Researcher: A phenylalanine just beyond two adjacent cysteines marks our site on the target, a helix-turn-helix domain-containing protein from Gammaproteobacteria. The binder is an antibody Fv, numbered sequentially along each chain.

The target is: MTESNLFELVQLIKSAAGDPSAMTDAIWEAGYRQPERTAEEAAQITIDTFLCCNSFDMPTEFWPRNYDSVLQNELMKAVGGEDGELLGADLKTIASNVINAGFSKEATNG

The starting design is: VH: EVQLVESGGGLVQPGGSLRLSCAASGFFSDNYLIHWVRQAPGKGLEWVASIYLGNGATYYADSVKGRFTISADTSKNTAYLQMNSLRAEDTAVYYCARSYVFPSYRGYFDYWGQGTLVTVSS VL: DIQMTQSPSSLSASVGDRVTITCRASQSIKNFLAWYQQKPGKAPKLLIYSASKLYSGVPSRFSGSRSGTDFTLTISSLQPEDFATYYCQQSNFGSSLKTTFGQGTKVEIK

Modelled complex:
Amino acid sequence: MTESNLFELVQLIKSAAGDPSAMTDAIWEAGYRQPERTAEEAAQITIDTFLCCNSFDMPTEFWPRNYDSVLQNELMKAVGGEDGELLGADLKTIASNVINAGFSKEATNG
Amino acid sequence: EVQLVESGGGLVQPGGSLRLSCAASGFFSDNYLIHWVRQAPGKGLEWVASIYLGNGATYYADSVKGRFTISADTSKNTAYLQMNSLRAEDTAVYYCARSYVFPSYRGYFDYWGQGTLVTVSS
Amino acid sequence: DIQMTQSPSSLSASVGDRVTITCRASQSIKNFLAWYQQKPGKAPKLLIYSASKLYSGVPSRFSGSRSGTDFTLTISSLQPEDFATYYCQQSNFGSSLKTTFGQGTKVEIK
């Protein structure tokens, strides 16, 4: 990842007015993604997401319908934290968390 | 920025029909629901209907079921509330609001429109 | 259907007072409860989500707590801009996705 990614993320988050849902959408629509996972890794994160949905008694029609929705949930956690503890953090801290969670626009950092 | 703007309110006679619009901007994800919540003059908030933008599923309060229909046009980023067989007790300010569906953030309405007044009177 | 019983229906308080508002659910809703503030002629604003999480931009004098099916909104030191009506909302829809609001609590100048 590059310093240009950090700067762009800060600008995206700034325009989203500090709203975690809006931040997630802005970052996702700008093309930020995590590195491709092995099949086993992808299965595990999907299982973990469904376990979370079940623990919240989420109606099954709201469970992630595709892998992109699973990854958007991971981005939401990076932006707001698992319990929302990052709501109100400064923009650079949030952007750094997104980068540290592995989100970038570059295909491979091999 | 996230914005919701209602329109279509007005004066209508009992038994009449009215269609409200909720124009949304700043979000386009399948991960949201749009809600209608009404407030009769001097009264509290009453949830009316919801639509899940991801699959189009709809949900209604018992007080409006069969008379009101919620719908959405994702190409226009707009939700609608078709209100038929209107009664005096439907008189209220109608708000649209959104909620996020992912497990950590569900069921709360983080953005609301300004409201549009519907008056049902002869 | 889940009923939300909010109390008191109104209260009078002075600037600087500690104010508590209670909401009771007719059955378990876990931590899926939200609190809203509404001023005359305005739309409600979200204050607290998930029973105790402070929404972005909301002053830290607001807090929420849960004990079983009893939920409390606390304003630690009432400010002039806090005179408003407050609503709780159960957000645990279950499979029917029905949500309900409490009757409201009006906080007035003493």
């Amino acid at each position: 990842m590059t310093e240009s990614n950090l700067f762009e993320l800060v600008q995206l988050i700034k325009s989203a007015a500090g709203d975690p849902s809006a931040m997630t959408d802005a970052i996702w629509e700008a093309g930020y993604r995590q590195p491709e996972r092995t099949a086993e890794e992808a299965a595990q994160i999907t299982i973990d997401t469904f376990l979370c949905c079940n623990s919240f008694d989420m109606p099954t029609e709201f469970w992630p319908r595709n892998y992109d929705s699973v990854l958007q949930n991971e981005l939401m956690k990076a932006v707001g934290g698992e319990d929302g503890e990052l709501l109100g953090a400064d923009l650079k801290t949030i952007a750094s968390n997104v980068i540290n969670a592995g989100f970038s626009k570059e295909a491979t950092n091999g | 920025e996230v914005q919701l703007v209602e329109s279509g309110g007005g004066l209508v006679q009992p038994g009449g029909s009215l269609r409200l619009s909720c124009a949304a901007s700043g979000f386009f994800s399948d991960n949201y629901l749009i809600h209608w919540v009404r407030q009769a003059p001097g009264k509290g908030l009453e949830w009316v209907a919801s639509i899940y933008l991801g699959n189009g599923a709809t949900y209604y309060a018992d007080s409006v079921k069969g008379r009101f229909t919620i719908s959405a046009d994702t190409s226009k980023n707009t939700a609608y509330l078709q209100m038929n067989s209107l009664r005096a007790e439907d008189t209220a300010v109608y708000y649209c609001a959104r909620s996020y569906v992912f497990p950590s953030y569900r069921g709360y309405f983080d953005y609301w429109g300004q409201g549009t007044l519907v008056t049902v009177s002869s | 259907d889940i009923q939300m019983t909010q109390s008191p229906s109104s209260l009078s308080a002075s600037v600087g007072d500690r104010v508590t508002i209670t909401c009771r659910a007719s059955q378990s809703i876990k931590n899926f409860l939200a609190w809203y503030q509404q001023k005359p002629g305005k739309a409600p604003k979200l204050l607290i989500y998930s029973a105790s999480k402070l929404y972005s931009g909301v002053p830290s004098r607001f807090s929420g707590s849960r004990s079983g099916t009893d939920f409390t909104l606390t304003i630690s030191s009432l400010q002039p801009e806090d005179f408003a009506t407050y609503y709780c909302q159960q957000s645990n829809f279950g499979s029917s996705l029905k949500t309900t609001f409490g009757q409201g609590t009006k906080v007035e100048i003493k």

Modeller: The structures are computed, as is every verdict on whether binding rises, falls or holds. Each step is compared with the reference, the best design so far.

Researcher: What happens with VH P103G and VL Y49S?

Modeller: Predicted affinity is lower. In the reference, VH Pro103 in CDR-H3 nestles against target Cys52, Cys53, Phe56 and Met58, while framework VL Tyr49 rests on target Leu87. Both swaps remove nonpolar surface, a plausible cost, but the variant has no reliable modelled pose.

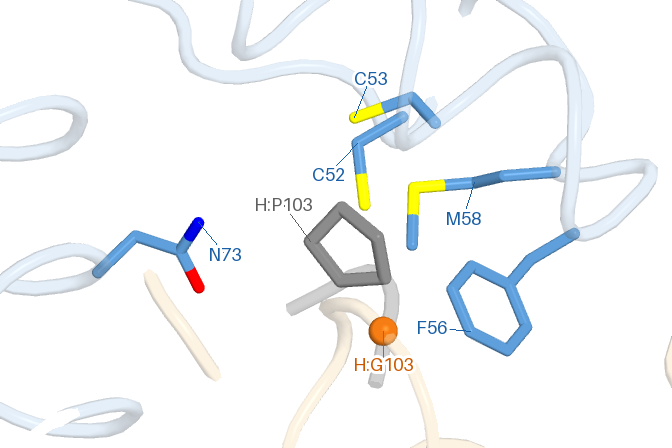
VH P103G near target Cys52, Cys53, Phe56 and Met58, with the old side chain gray, the new orange and the target's residues blue. Here and below, any dashes link polar atoms that lie close in one sampled model; the text counts only contacts that most of the models share.

Researcher: And VL K30V?

Modeller: It is a poorer predicted binder. VL Lys30 in CDR-L1 forms a salt bridge with target Asp57. The new pose is uncertain, but valine cannot pair with a carboxylate, which probably explains the loss.

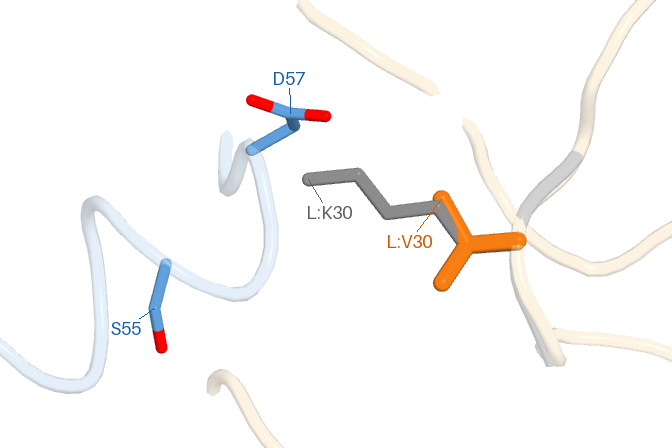
VL K30V, laid onto the reference pose, near target Ser55 and Asp57.

Researcher: What about VH S29M?

Modeller: That is expected to reduce affinity. VH Ser29 in CDR-H1 only grazes target Asp25 and Gln72, and the variant cannot be placed reliably, so the contacts leave this unexplained.

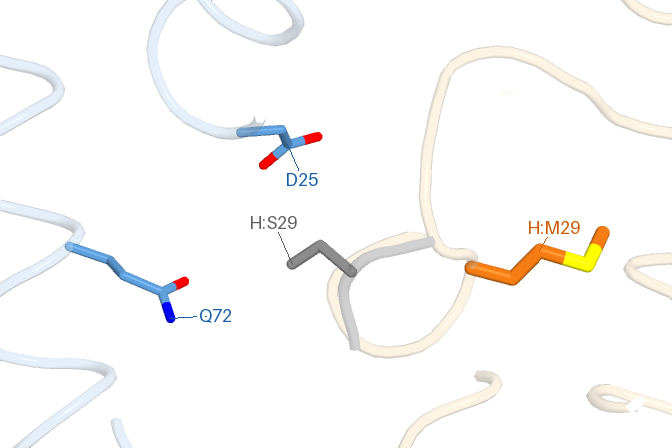
VH S29M, laid onto the reference pose, near target Asp25 and Gln72.

Researcher: How do VH N31S, F102Y and Y105R fare together?

Modeller: Predicted affinity is lower. VH Asn31 hydrogen-bonds to target Gln72, while in CDR-H3, VH Phe102 leans on target Asn73 and VH Tyr105 on target Met76. Arginine may suit that methionine less than a ring does, but no dependable pose emerges and the swaps cannot be separated.

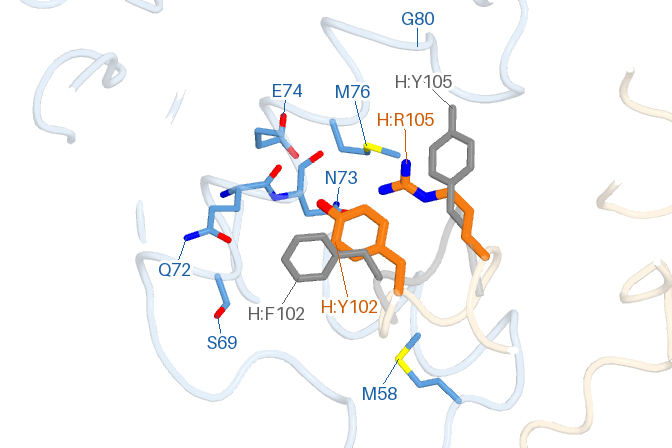
VH F102Y and Y105R, laid onto the reference pose, near target Asn73 and Met76.

Researcher: And VH Y105W alone?

Modeller: This is a better predicted binder and becomes the reference. Tyrosine rests only on target Met76. Tryptophan keeps that contact, spreads across target Pro20, Gly80, Asp83, Gly84 and Leu87, and hydrogen-bonds to the Gly81 backbone. Glycines leave the main chain accessible, which probably suits a broad, flat indole with an NH donor. The pose also shifts: VH Asn31 trades target Gln72 for Ser21 and Met76, and VH Tyr32 leaves target Asp25.

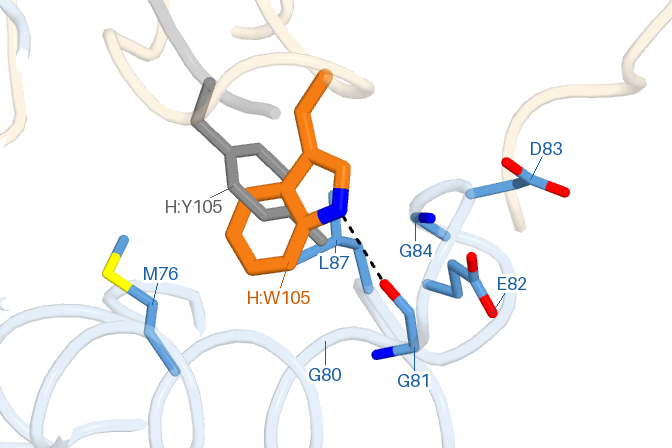
VH Y105W near target Met76, Gly80, Gly81, Gly84 and Leu87.

Researcher: What do VH S29N, Y59N, F102I and S104V do?

Modeller: They are expected to reduce affinity sharply. In this reference, VH Ser29 hydrogen-bonds to target Ser21, and VH Tyr59 in CDR-H2 to target Glu61. VH Phe102 lies against target Asn73, Met76 and Lys77, while VH Ser104 touches target Phe56 and bonds to the Glu82 backbone. Losing rings and hydroxyls could disturb all of these, though no trustworthy pose shows which matters.

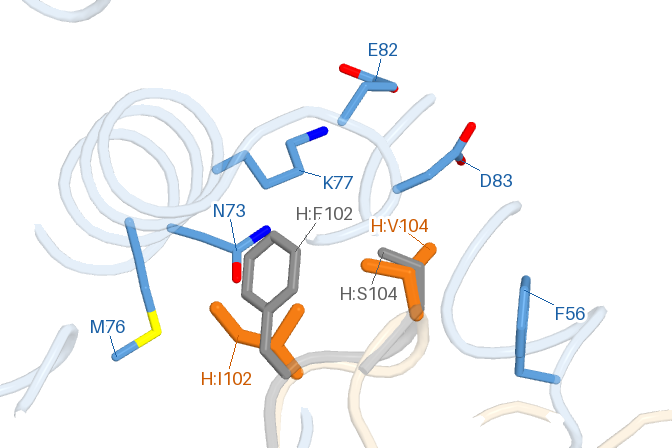
VH F102I and S104V near target Phe56, Asn73, Met76 and Glu82.

Researcher: Take VH Y100M, P103R and W105R with VL F32V.

Modeller: Predicted affinity is much lower. VH Tyr100 contacts target Pro20 and Leu87, and VL Phe32 meets target Phe56. Both rings go, while arginines replace the proline at the target's cysteine patch and the tryptophan along its glycine-rich stretch. Charge may be unwelcome on those surfaces, but the pose is unresolved.

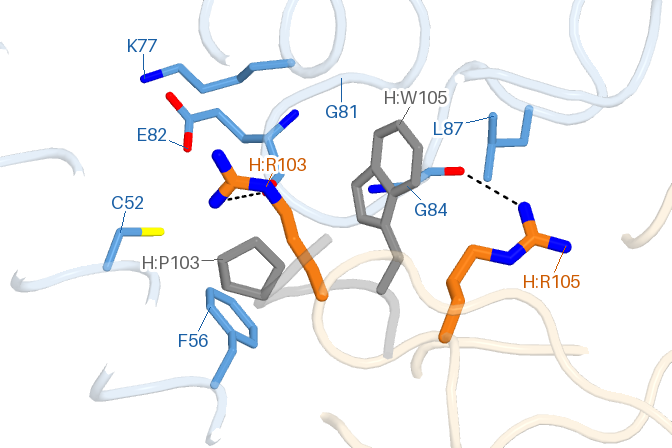
VH W105R and P103R near target Cys52, Phe56, Gly81 and Leu87.

Researcher: How about VH Y32F, P103Y and S104G with VL N92Y?

Modeller: The combination is expected to enhance affinity, and all of it carries forward. VH Tyr103 keeps proline's partners and also reaches target Glu82. VL Tyr92 in CDR-L3 settles against target Asp57, where asparagine has no stable contact. As the pose shifts, VL Phe93 meets target Phe62.

There are losses too. VH Phe32 gives up tyrosine's bonds to target Asp19 and Ser21, VH Gly104 only skims serine's partners, and VH Asn31 leaves target Ser21 and Met76. VH Asp110 also nears the like-charged target Asp19. The added aromatic contact may outweigh all this, but no swap earns individual credit.

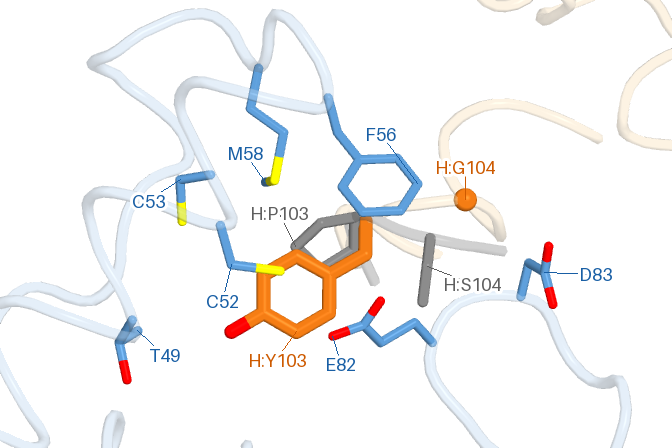
VH P103Y and S104G near target Cys52, Cys53, Phe56 and Glu82.

Researcher: What does VL Y92W give?

Modeller: A far poorer predicted binder. VL Tyr92 lies against target Asp57. Tryptophan is bulkier and lacks the hydroxyl, so fit or polarity could be responsible; its pose is too uncertain to tell.

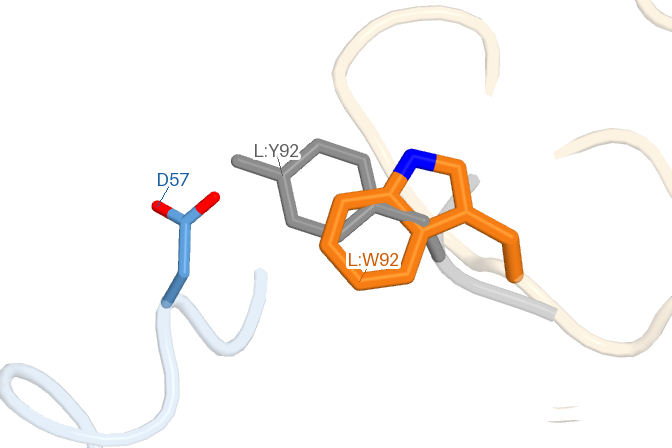
VL Y92W beside target Asp57.

Researcher: And VH G104Q with VL F32L?

Modeller: Predicted affinity is much lower. VH Gly104 brushes target Phe56, Glu82 and Asp83, and VL Phe32 sits against the same Phe56. Glutamine may crowd the loop, and leucine gives up ring-to-ring contact, though no firm pose supports either reading.

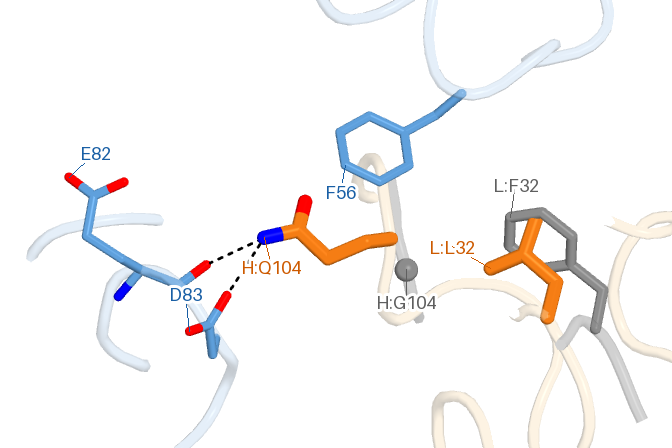
VH G104Q and VL F32L near target Phe56, Glu82 and Asp83.

Researcher: What about VL F32G by itself?

Modeller: It is expected to reduce affinity greatly. The variant has no credible pose, but this swap isolates the CDR-L1 ring that meets target Phe56. That side chain appears important, consistent with the combinations containing valine or leucine there.

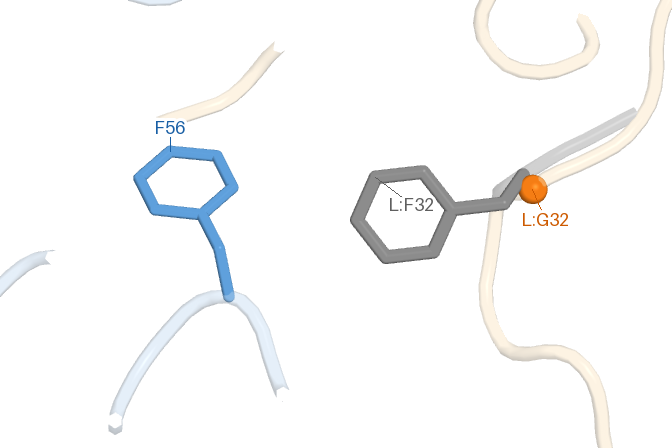
VL F32G, laid onto the reference pose, beside target Phe56.

Researcher: Consider VH V101P with VL K53Q and Y92F.

Modeller: That makes a much poorer predicted binder. VH Val101 touches target Phe62, VL Lys53 in CDR-L2 lies against target Asp83, and VL Tyr92 against target Asp57. Proline may distort CDR-H3, while the other swaps remove a positive charge and a hydroxyl beside aspartates. Without a reliable pose, the cause stays open.

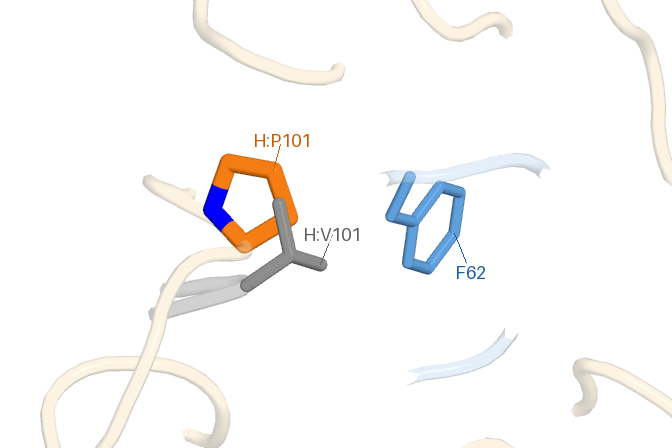
VH V101P beside target Phe62.

Researcher: How do VH Y103P, W105Y and R106Y with VL L97P compare?

Modeller: Predicted affinity is lower. VH Pro103 loses target Glu82, and VH Tyr105 retains only target Met76 from tryptophan's broad footprint. VL Pro97 drops leucine's contacts with target Pro59, Glu61 and Phe62. VH Tyr106 keeps arginine's hold on target Met58 and the Phe56 backbone, adding Pro59 and the Asp57 backbone, and VL Phe93 also reaches target Pro59. Those gains apparently fail to compensate.

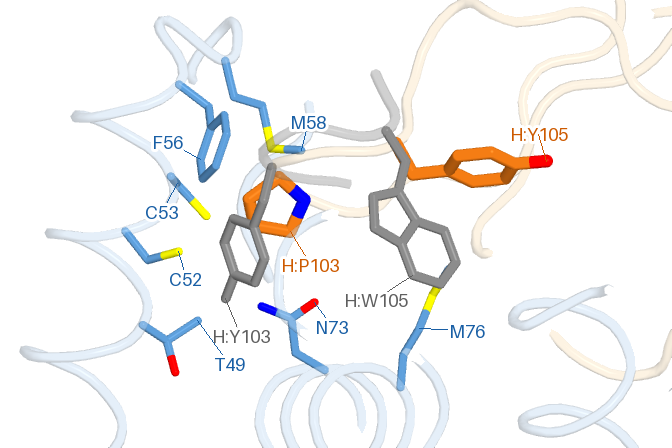
VH Y103P and W105Y near target Cys52, Cys53, Phe56 and Met76.

Researcher: And VH F32Y, D110E and Y111H?

Modeller: Predicted affinity is much higher, making this the reference. Where phenylalanine has no lasting contact, the restored VH Tyr32 lies against target Ser21 and Asp25 and hydrogen-bonds to the latter. At the base of CDR-H3, VH Glu110 gains a bond to target Ser21, although its charge remains near target Asp19. VH His111 bonds to that aspartate, which tyrosine only grazes in the preceding reference. VL Lys53 also gains a bond to the target's Asp83 backbone, while VH Tyr103 loses target Met58. The new hydrogen bonds plausibly share the credit.

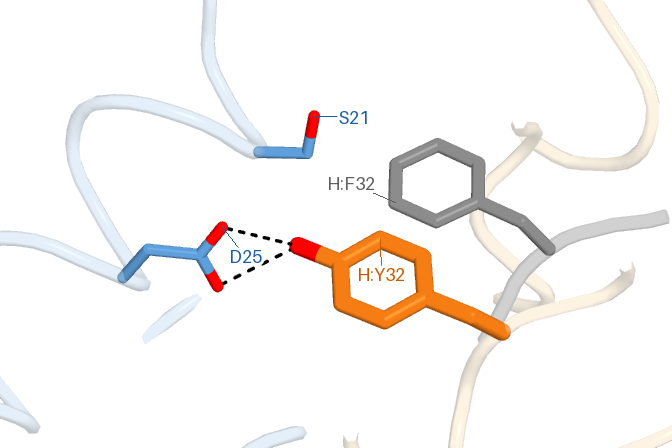
VH F32Y near target Ser21 and Asp25.

Researcher: What follows from VH Y59D and R98P?

Modeller: They are expected to reduce affinity. VH Tyr59 rests on target Phe62, and VH Arg98 in CDR-H3 bonds to target Ser21 and forms a salt bridge with Asp25. Neither replacement holds a contact. VH Tyr32 switches from target Asp25 to Asp19, and VH Tyr52 loses its bond to the target's Phe62 backbone. Gains at target Ser15 and Met58 seem insufficient to offset this.

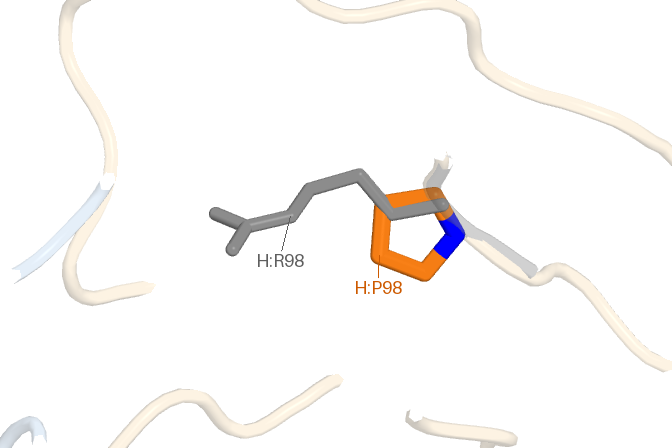
VH R98P, with the old binder laid onto the new pose and no target residue close enough to draw.

Researcher: How about VH N31V and Y103F?

Modeller: The pair gives a better predicted binder and is kept. VH Val31 rests against target Ser69 and Gln72 in place of asparagine's hydrogen bonds. VH Phe103 keeps tyrosine's partners and adds target Met58 and Asn73, while VH Phe102 gains target Ser69. A ring without a hydroxyl may fit the sulfur-rich patch better, though neither swap is isolated.

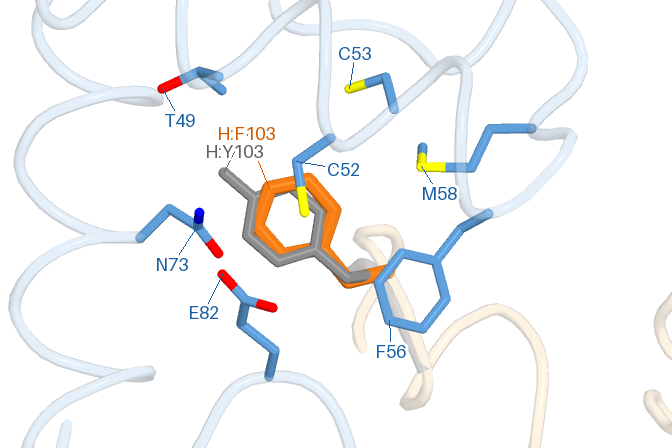
VH Y103F near target Cys52, Cys53, Phe56, Met58 and Asn73.

Researcher: Which design is best overall?

Modeller: That last one, with a confidently modelled interface and much higher predicted affinity than the start. It carries VH N31V, P103F, S104G, Y105W, D110E and Y111H, plus VL N92Y.

Its sequence is: VH: EVQLVESGGGLVQPGGSLRLSCAASGFFSDVYLIHWVRQAPGKGLEWVASIYLGNGATYYADSVKGRFTISADTSKNTAYLQMNSLRAEDTAVYYCARSYVFFGWRGYFEHWGQGTLVTVSS VL: DIQMTQSPSSLSASVGDRVTITCRASQSIKNFLAWYQQKPGKAPKLLIYSASKLYSGVPSRFSGSRSGTDFTLTISSLQPEDFATYYCQQSYFGSSLKTTFGQGTKVEIK

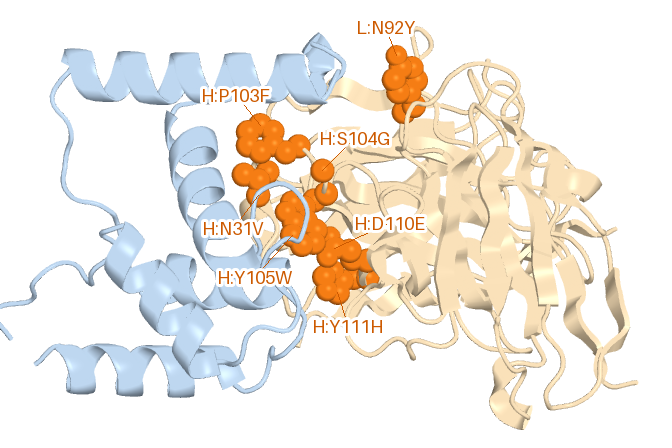
The whole final complex, with the target pale blue, the binder pale orange and side chains that differ from the start as orange spheres.

Researcher: So what does this target want?

Modeller: The predictions favor aromatic anchors: tryptophan at VH 105 along the target's glycine-rich stretch, phenylalanine at VH 103 on its cysteine patch, and phenylalanine at VL 32 near its Phe56. Target Phe62 draws nonpolar partners, including VH Tyr59 and Val101 and VL Phe93.

Around these, they favor hydrogen-bond donors and positive charges facing the target's aspartates: VL Lys30 and Tyr92 at Asp57, VH Tyr32 and Arg98 at Asp25, VH His111 at Asp19, and VL Lys53 at Asp83.

They disfavor removing the VL 30 charge or the VL 32 ring, and placing tryptophan at VL 92 or methionine at VH 29. On evidence from combined swaps only, they also argue against arginine at VH 103 or 105, bulk at VH 104, and proline at VH 98 or 101.